Designing a nanobody against an Amycolatopsis transferase domain

How can one binder suit both charged side chains and a greasy, aromatic patch beside them? That was the problem posed by this site on a 4'-phosphopantetheinyl transferase domain-containing protein from Amycolatopsis. Every structure here was modelled, and every effect on binding was predicted rather than measured.

The target: MTTLVGVDALRVAELDLLARRGWFLKFLFSQEEIDDLATAGSVCLACRFAAKEAVLKMLRTCLSGSVPPAQIVLRRSGAGATSVELRGAASERARALGIERVDVSISCERGLVIAVALGTA

The starting nanobody: QVQLVESGGGSVQAGGSLRLSCAASGYTLSRATMGWFRQAPGKEREGVAALLTFVGRGYYADSVKGRFTVSLDNAKNTVYLQMNSLKPEDTALYYCAALLGRLQETLEPEEYNYWGQGTQVTVSA

Modelled complex:
Amino acid sequence: MTTLVGVDALRVAELDLLARRGWFLKFLFSQEEIDDLATAGSVCLACRFAAKEAVLKMLRTCLSGSVPPAQIVLRRSGAGATSVELRGAASERARALGIERVDVSISCERGLVIAVALGTA
Amino acid sequence: QVQLVESGGGSVQAGGSLRLSCAASGYTLSRATMGWFRQAPGKEREGVAALLTFVGRGYYADSVKGRFTVSLDNAKNTVYLQMNSLKPEDTALYYCAALLGRLQETLEPEEYNYWGQGTQVTVSA
Repeated sequence: MTTLVGVDALRVAELDLLARRGWFLKFLFSQEEIDDLATAGSVCLACRFAAKEAVLKMLRTCLSGSVPPAQIVLRRSGAGATSVELRGAASERARALGIERVDVSISCERGLVIAVALGTA
Repeated sequence: QVQLVESGGGSVQAGGSLRLSCAASGYTLSRATMGWFRQAPGKEREGVAALLTFVGRGYYADSVKGRFTVSLDNAKNTVYLQMNSLKPEDTALYYCAALLGRLQETLEPEEYNYWGQGTQVTVSA
């Protein structure tokens, strides 16, 4: 087994009332991610939320599970793509599942976000 | 077809405890807003507790803070209301409700789109 997949679909509107709540942002995001989100709209926040959900599903867990979502750090690369860094419990769980690399792809169309996470050895 | 079924109601003396259960079918509650409501005879239905299931974050009416705790068991797809230090004024028909498709901290019954049948809680002096 060398590949695990997680998928999440989310309407942006599901988060409209939670967007920009400090407790919500601190629950989901590392401080460096929060700094990046300071200028982002609700679509960017929904995209990152869906990507973290997809990664958690790929790791066979959930947002309320033992892996804090802030330990799944999303960054823009120099090419504008999104990269994933796993830390702490997220990293340990990936290792236990035989996963060494995680990639995400995110698409948004007419208020619907789809995120796919791929874990490979 | 989403269905919510409450259980665990009953009679207890003041100062006692009860645990209500709300089992859901037709929808996985891991990313939902769940609420507990109550209605005493002749009164309006009022919010008691709400849970944002994805974070385990509870929100409570002032009258029950510190005495009631709401939680989710993901494996059983069941929400609980732990009621401690019960008082006669807690006597009511208790309802479980779900707000699906939107994540919101709310105790307003109008916001919830799915409802259970209710379970009776009676607290004697």

Numbering ran sequentially along each chain, without an antibody scheme. The nanobody's CDR1 loop faced the target's acidic D8, E14 and E53, CDR2 covered the patch around W23, and CDR3 lay along L17, L18 and R21. Each candidate was made from the best design so far, its parent.

1. With R to N at position 31, the complex was predicted to form far less readily. The arginine had made salt bridges with target D8, E14 and E53, hydrogen-bonded to the A9 backbone and rested against F49. Short, neutral asparagine presumably could not replace that network, although the candidate could not be placed reliably.

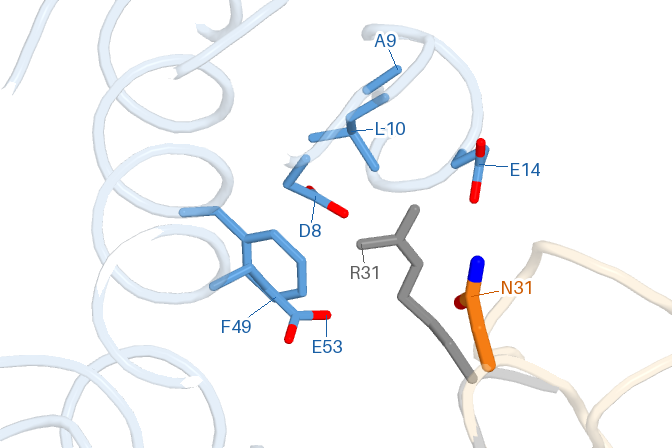
R to N at position 31, overlaid on the parent's pose near target D8, E14 and E53, with the old side chain gray, the new orange and the target's residues blue. The close-ups each come from a single predicted structure, whose polar contacts are dashed; the description keeps to bonds found in a majority of the models.

2. Following L to S at position 52 and R to L at position 57, predicted binding was far worse than the parent's. Both original side chains had leaned on target W23. No dependable pose emerged, so uncovering that ring was only a plausible cause, and neither replacement could be blamed alone.

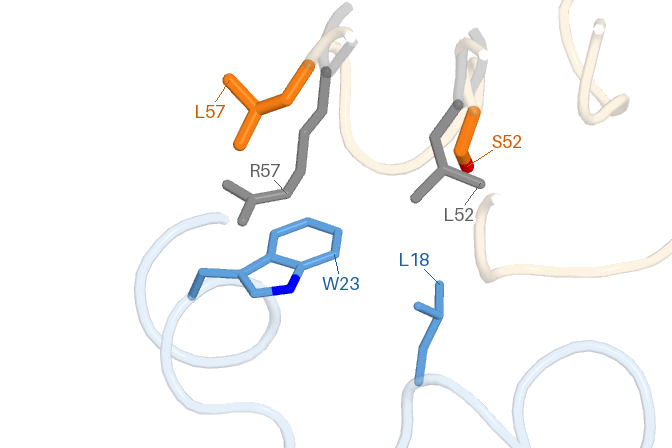
L to S at position 52 and R to L at position 57, overlaid on the parent's pose beside target L18 and W23.

3. For R to Y at position 57 with E to P at position 105, the computed result was a large loss of binding. Both parent residues had touched target W23, and the glutamate had paired with target R21. Proline could not supply that charge, though the new arrangement remained uncertain.

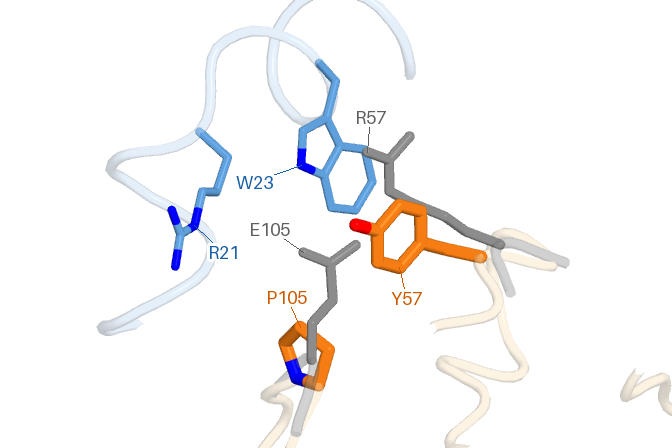
R to Y at position 57 and E to P at position 105, with target R21 and W23.

4. With L to I at position 52 and V to I at position 55, the complex was expected to form less readily. Binder residue 52 traded target W23 for L18, while residue 55 added L63. Meanwhile binder R31 lost target E14 and F49 and neared the like-charged K57, and binder F54 lost target F24. The isoleucines seemed to unsettle the wider interface.

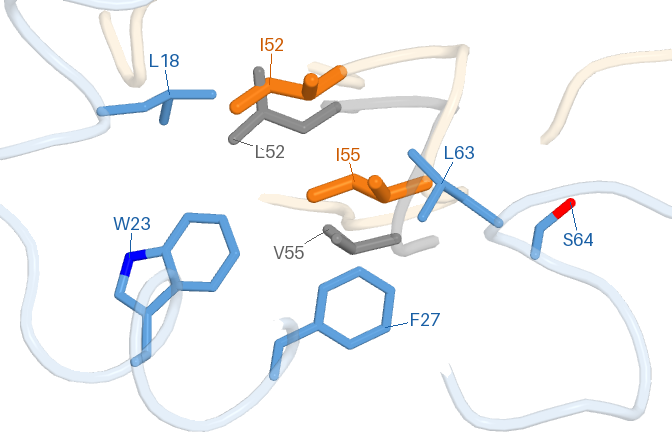
L to I at position 52 and V to I at position 55, among target L18, W23, F27 and L63.

5. Following R to Y at position 57 and T to V at position 106, modelled binding fell far below the parent's. The arginine had lain against target W23, whereas the threonine had no lasting contact. That cast suspicion on position 57, but without a trustworthy pose, an effect on CDR3 shape remained possible.

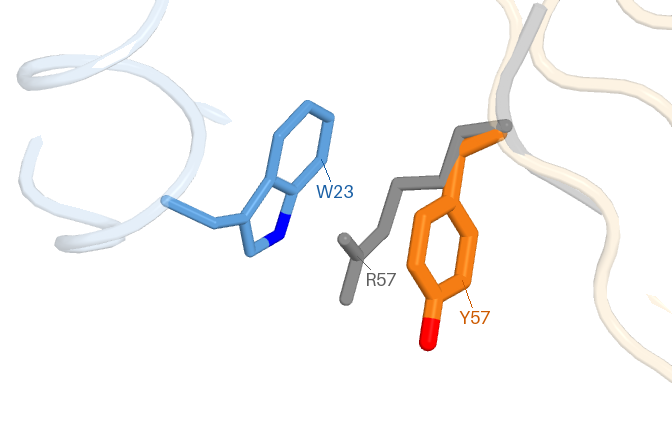
R to Y at position 57, overlaid on the parent's pose beside target W23.

6. For R to Y at position 102 with E to Q at position 105, the prediction was a loss of binding. The tyrosine gave up packing against target L17 and only grazed A13 and E14. Glutamine kept glutamate's size but lost its charge, merely brushing target R21 and W23. Either change could have been responsible.

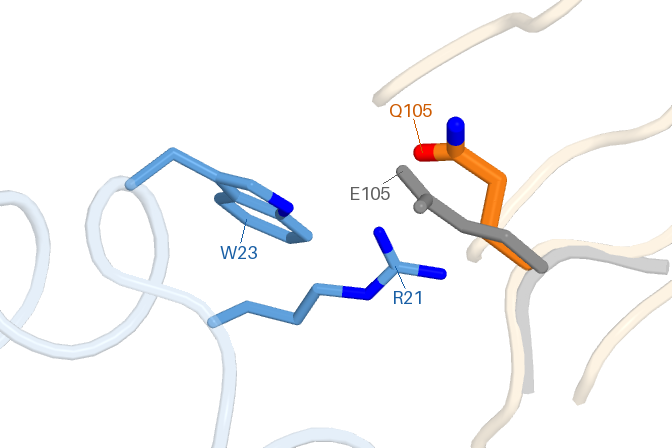
E to Q at position 105, with target R21 and W23.

7. With R to Y at position 57 and E to G at position 105, the complex was predicted to form far less readily. Glycine left no side chain for target R21 or W23, and no convincing pose was found. Tyrosine 57 had now accompanied three large losses, but never on its own.

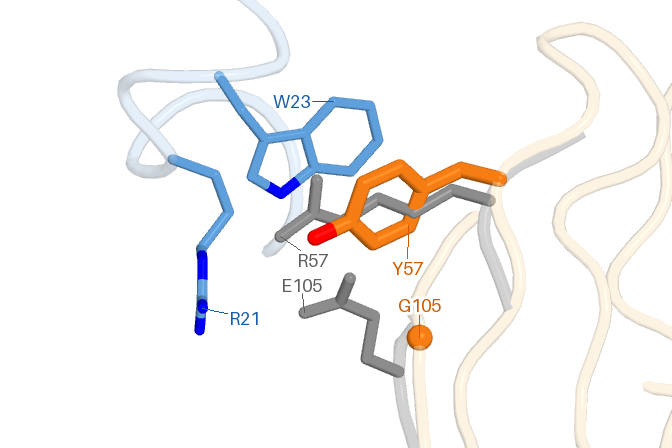
R to Y at position 57 and E to G at position 105, with target R21 and W23.

8. Following V to L at position 55, the target was predicted to be bound better. Leucine retained target W23 and F27 and reached F24 and L63 as well. Its extra length apparently filled the hydrophobic patch more fully, even though binder R31 lost touch with target F49. This candidate became the parent.

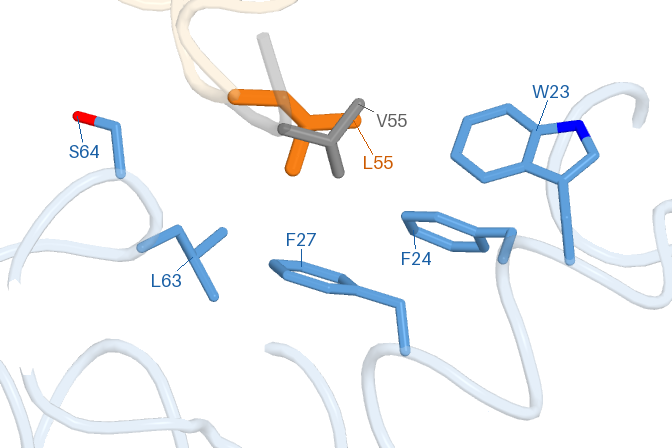
V to L at position 55, among target W23, F24, F27 and L63.

9. For L to I at position 103, the computed result was weaker binding. Both isomers packed against target L18 and made a backbone-to-backbone hydrogen bond with E14, so the contacts did not explain the loss. Perhaps branching nearer the backbone suited the loop less well.

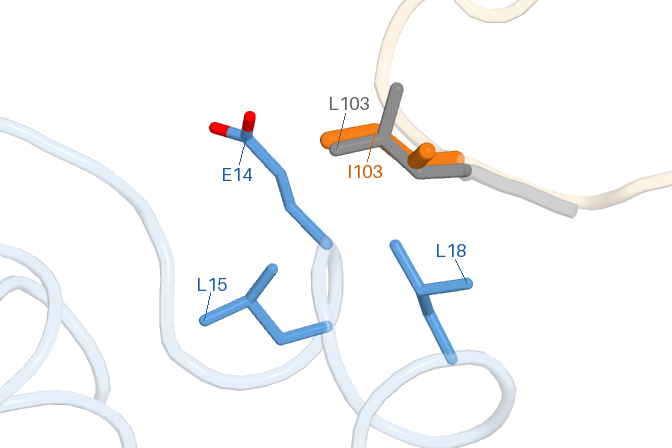
L to I at position 103, with target E14, L15 and L18.

10. With L to V at position 55 and R to V at position 102, the complex was expected to form less readily. Valine 55 kept only target F27, and binder L52 lost target L18, while valine 102 still met target L17. This fitted the earlier preference for leucine at 55, without clearing position 102.

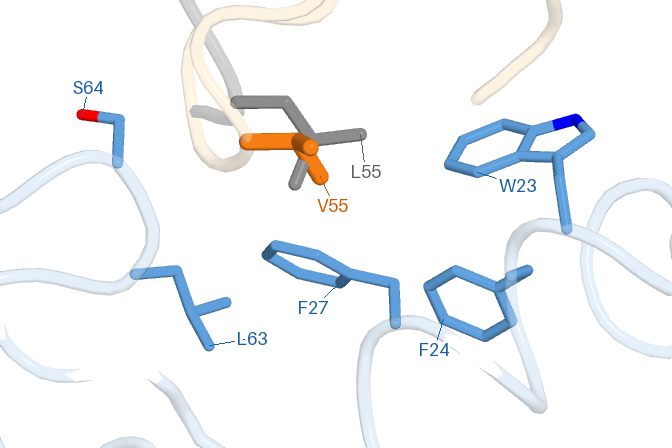
L to V at position 55, among target W23, F24, F27 and L63.

11. Following F to V at position 54, predicted binding was about as good as the parent's. The ring had nestled among target L18, F24, F49 and L63, whereas valine only skimmed E53, L63 and S64. The contacts did not explain why losing that packing cost so little. The parent kept its phenylalanine.

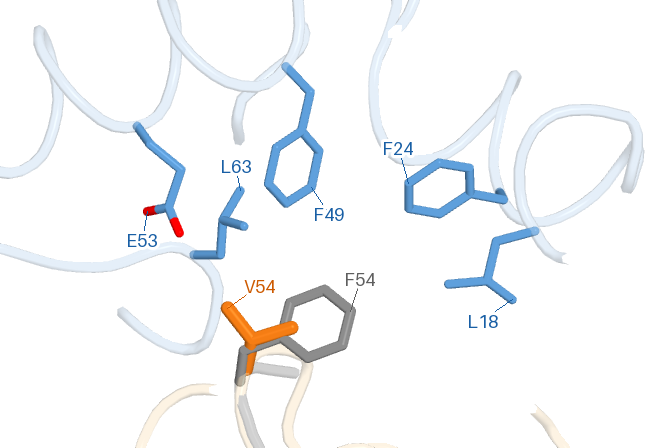
F to V at position 54, among target L18, F24, F49 and L63.

12. For G to D at position 101 with R to F at position 102, the prediction was a large loss of binding. The glycine had lightly touched target E14, and the arginine had rested on L17. Making this loop more negative near target E14 and D16 may have caused repulsion, but no reliable pose supported that inference.

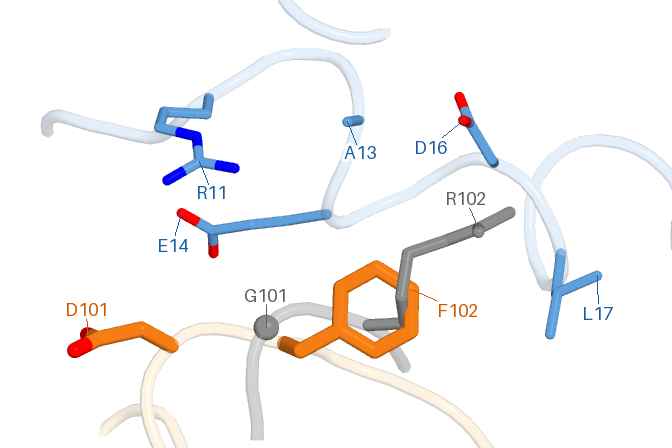
G to D at position 101 and R to F at position 102, near target E14, D16 and L17.

13. With S to R at position 30 and A to V at position 32, the complex was predicted to form more readily. Neither original residue had steadily engaged the target, nor did the valine. The arginine formed a salt bridge with target D8, perhaps outweighing its closeness to the target's positive K57, though its contribution was not isolated. Both replacements were carried forward.

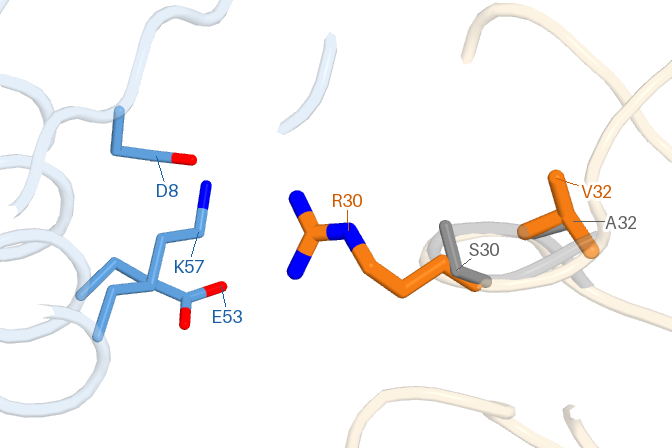
S to R at position 30 and A to V at position 32, with target D8, E53 and K57.

14. Following Y to W at position 59 and L to K at position 99, modelled binding was better than the parent's. The larger tryptophan reached target W23, where tyrosine had made no steady contact. Position 99 had no consistent target partner before or after, and binder R31 drew near target K57. Aromatic packing was a plausible explanation, but the gain belonged to the pair, and both were kept.

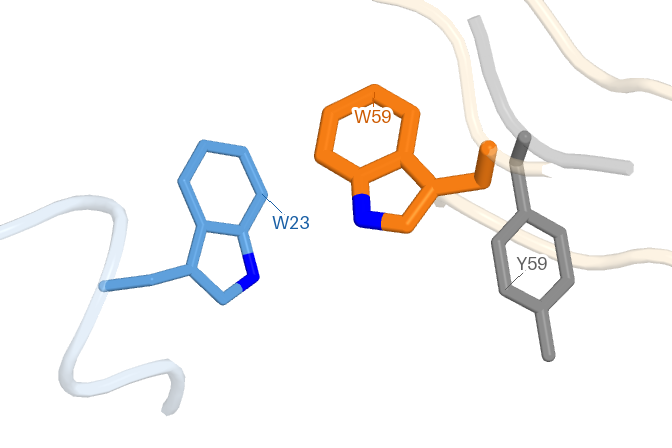
Y to W at position 59, beside target W23.

15. For E to P at position 105 alone, the computed result was a large loss of binding. Glutamate had packed against target R21 and W23, forming a salt bridge with the first and a hydrogen bond with the second. Proline only grazed L17, and the pose shifted. Binder R31 lost target D8, A9 and E53, while binder R102 took up D8 and binder L103 met E14 and F49. The glutamate had apparently helped orient the whole nanobody.

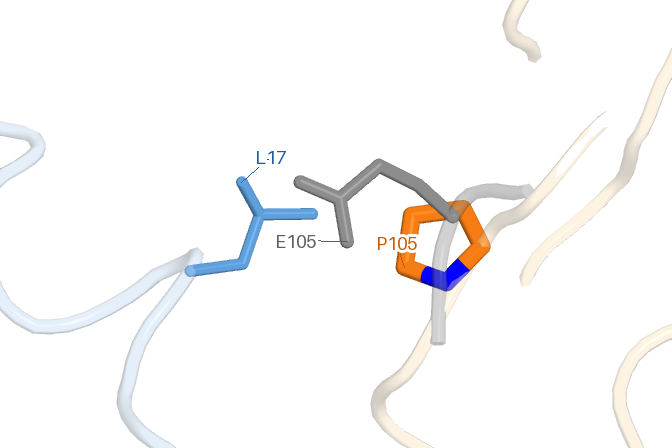
E to P at position 105 near target L17, with the parent overlaid on the new pose.

16. With L to Q at position 52, the complex was expected to form far less readily. Leucine had packed against target L18 and W23, but glutamine scarcely reached L18, suggesting that a polar amide suited this greasy spot poorly. Binder E105 also lost its packing against target R21, although binder R31 regained its salt bridge with target E14.

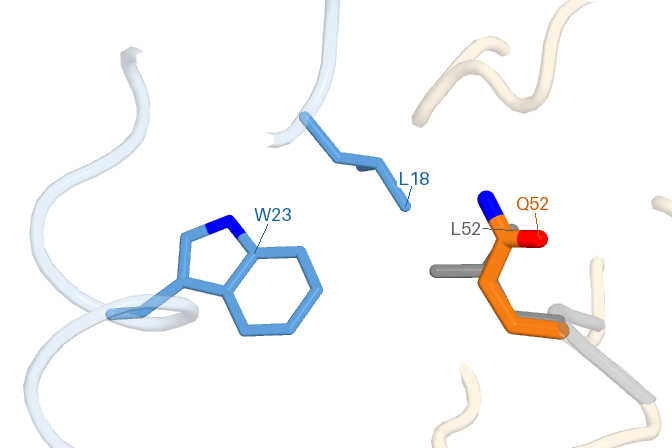
L to Q at position 52, with target L18 and W23.

The best design was candidate 14, which carried R30, V32, L55, W59 and K99 and was predicted to bind far better than the start, with a confidently modelled interface.

Its sequence: QVQLVESGGGSVQAGGSLRLSCAASGYTLRRVTMGWFRQAPGKEREGVAALLTFLGRGWYADSVKGRFTVSLDNAKNTVYLQMNSLKPEDTALYYCAAKLGRLQETLEPEEYNYWGQGTQVTVSA

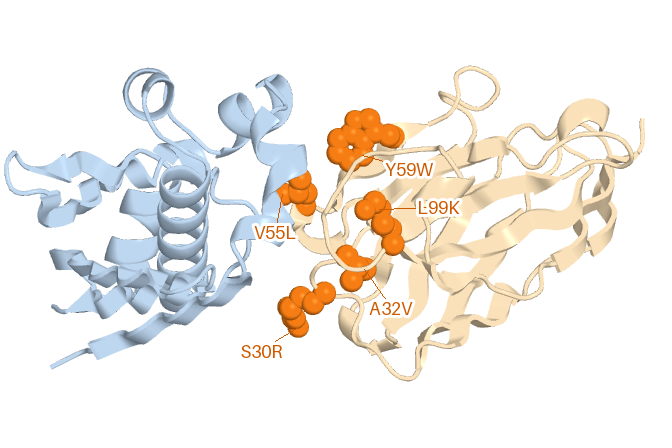
The final complex, with the target pale blue, the binder pale orange and side chains differing from the start as orange spheres.

What, then, did this target want? At its acidic cluster, the predictions favored binder R31, reaching target D8 and E53. Adding R30 with V32 also helped, although the R30 salt bridge was not among the final contacts. Around target W23, they favored leucines at binder positions 52 and 55, arginine retained at 57, and tryptophan at 59, tested only alongside K99. In CDR3, they favored keeping R102 by target D16 and L17, L103 against target L18, and E105 joining target R21 and W23.

Binder position 54 tolerated a smaller hydrophobic side chain despite its extensive packing. Elsewhere, the predictions argued against removing the charge at 31 or 105, making 52 polar, shortening 55, putting isoleucine at 103, or pairing aspartate at 101 with phenylalanine at 102.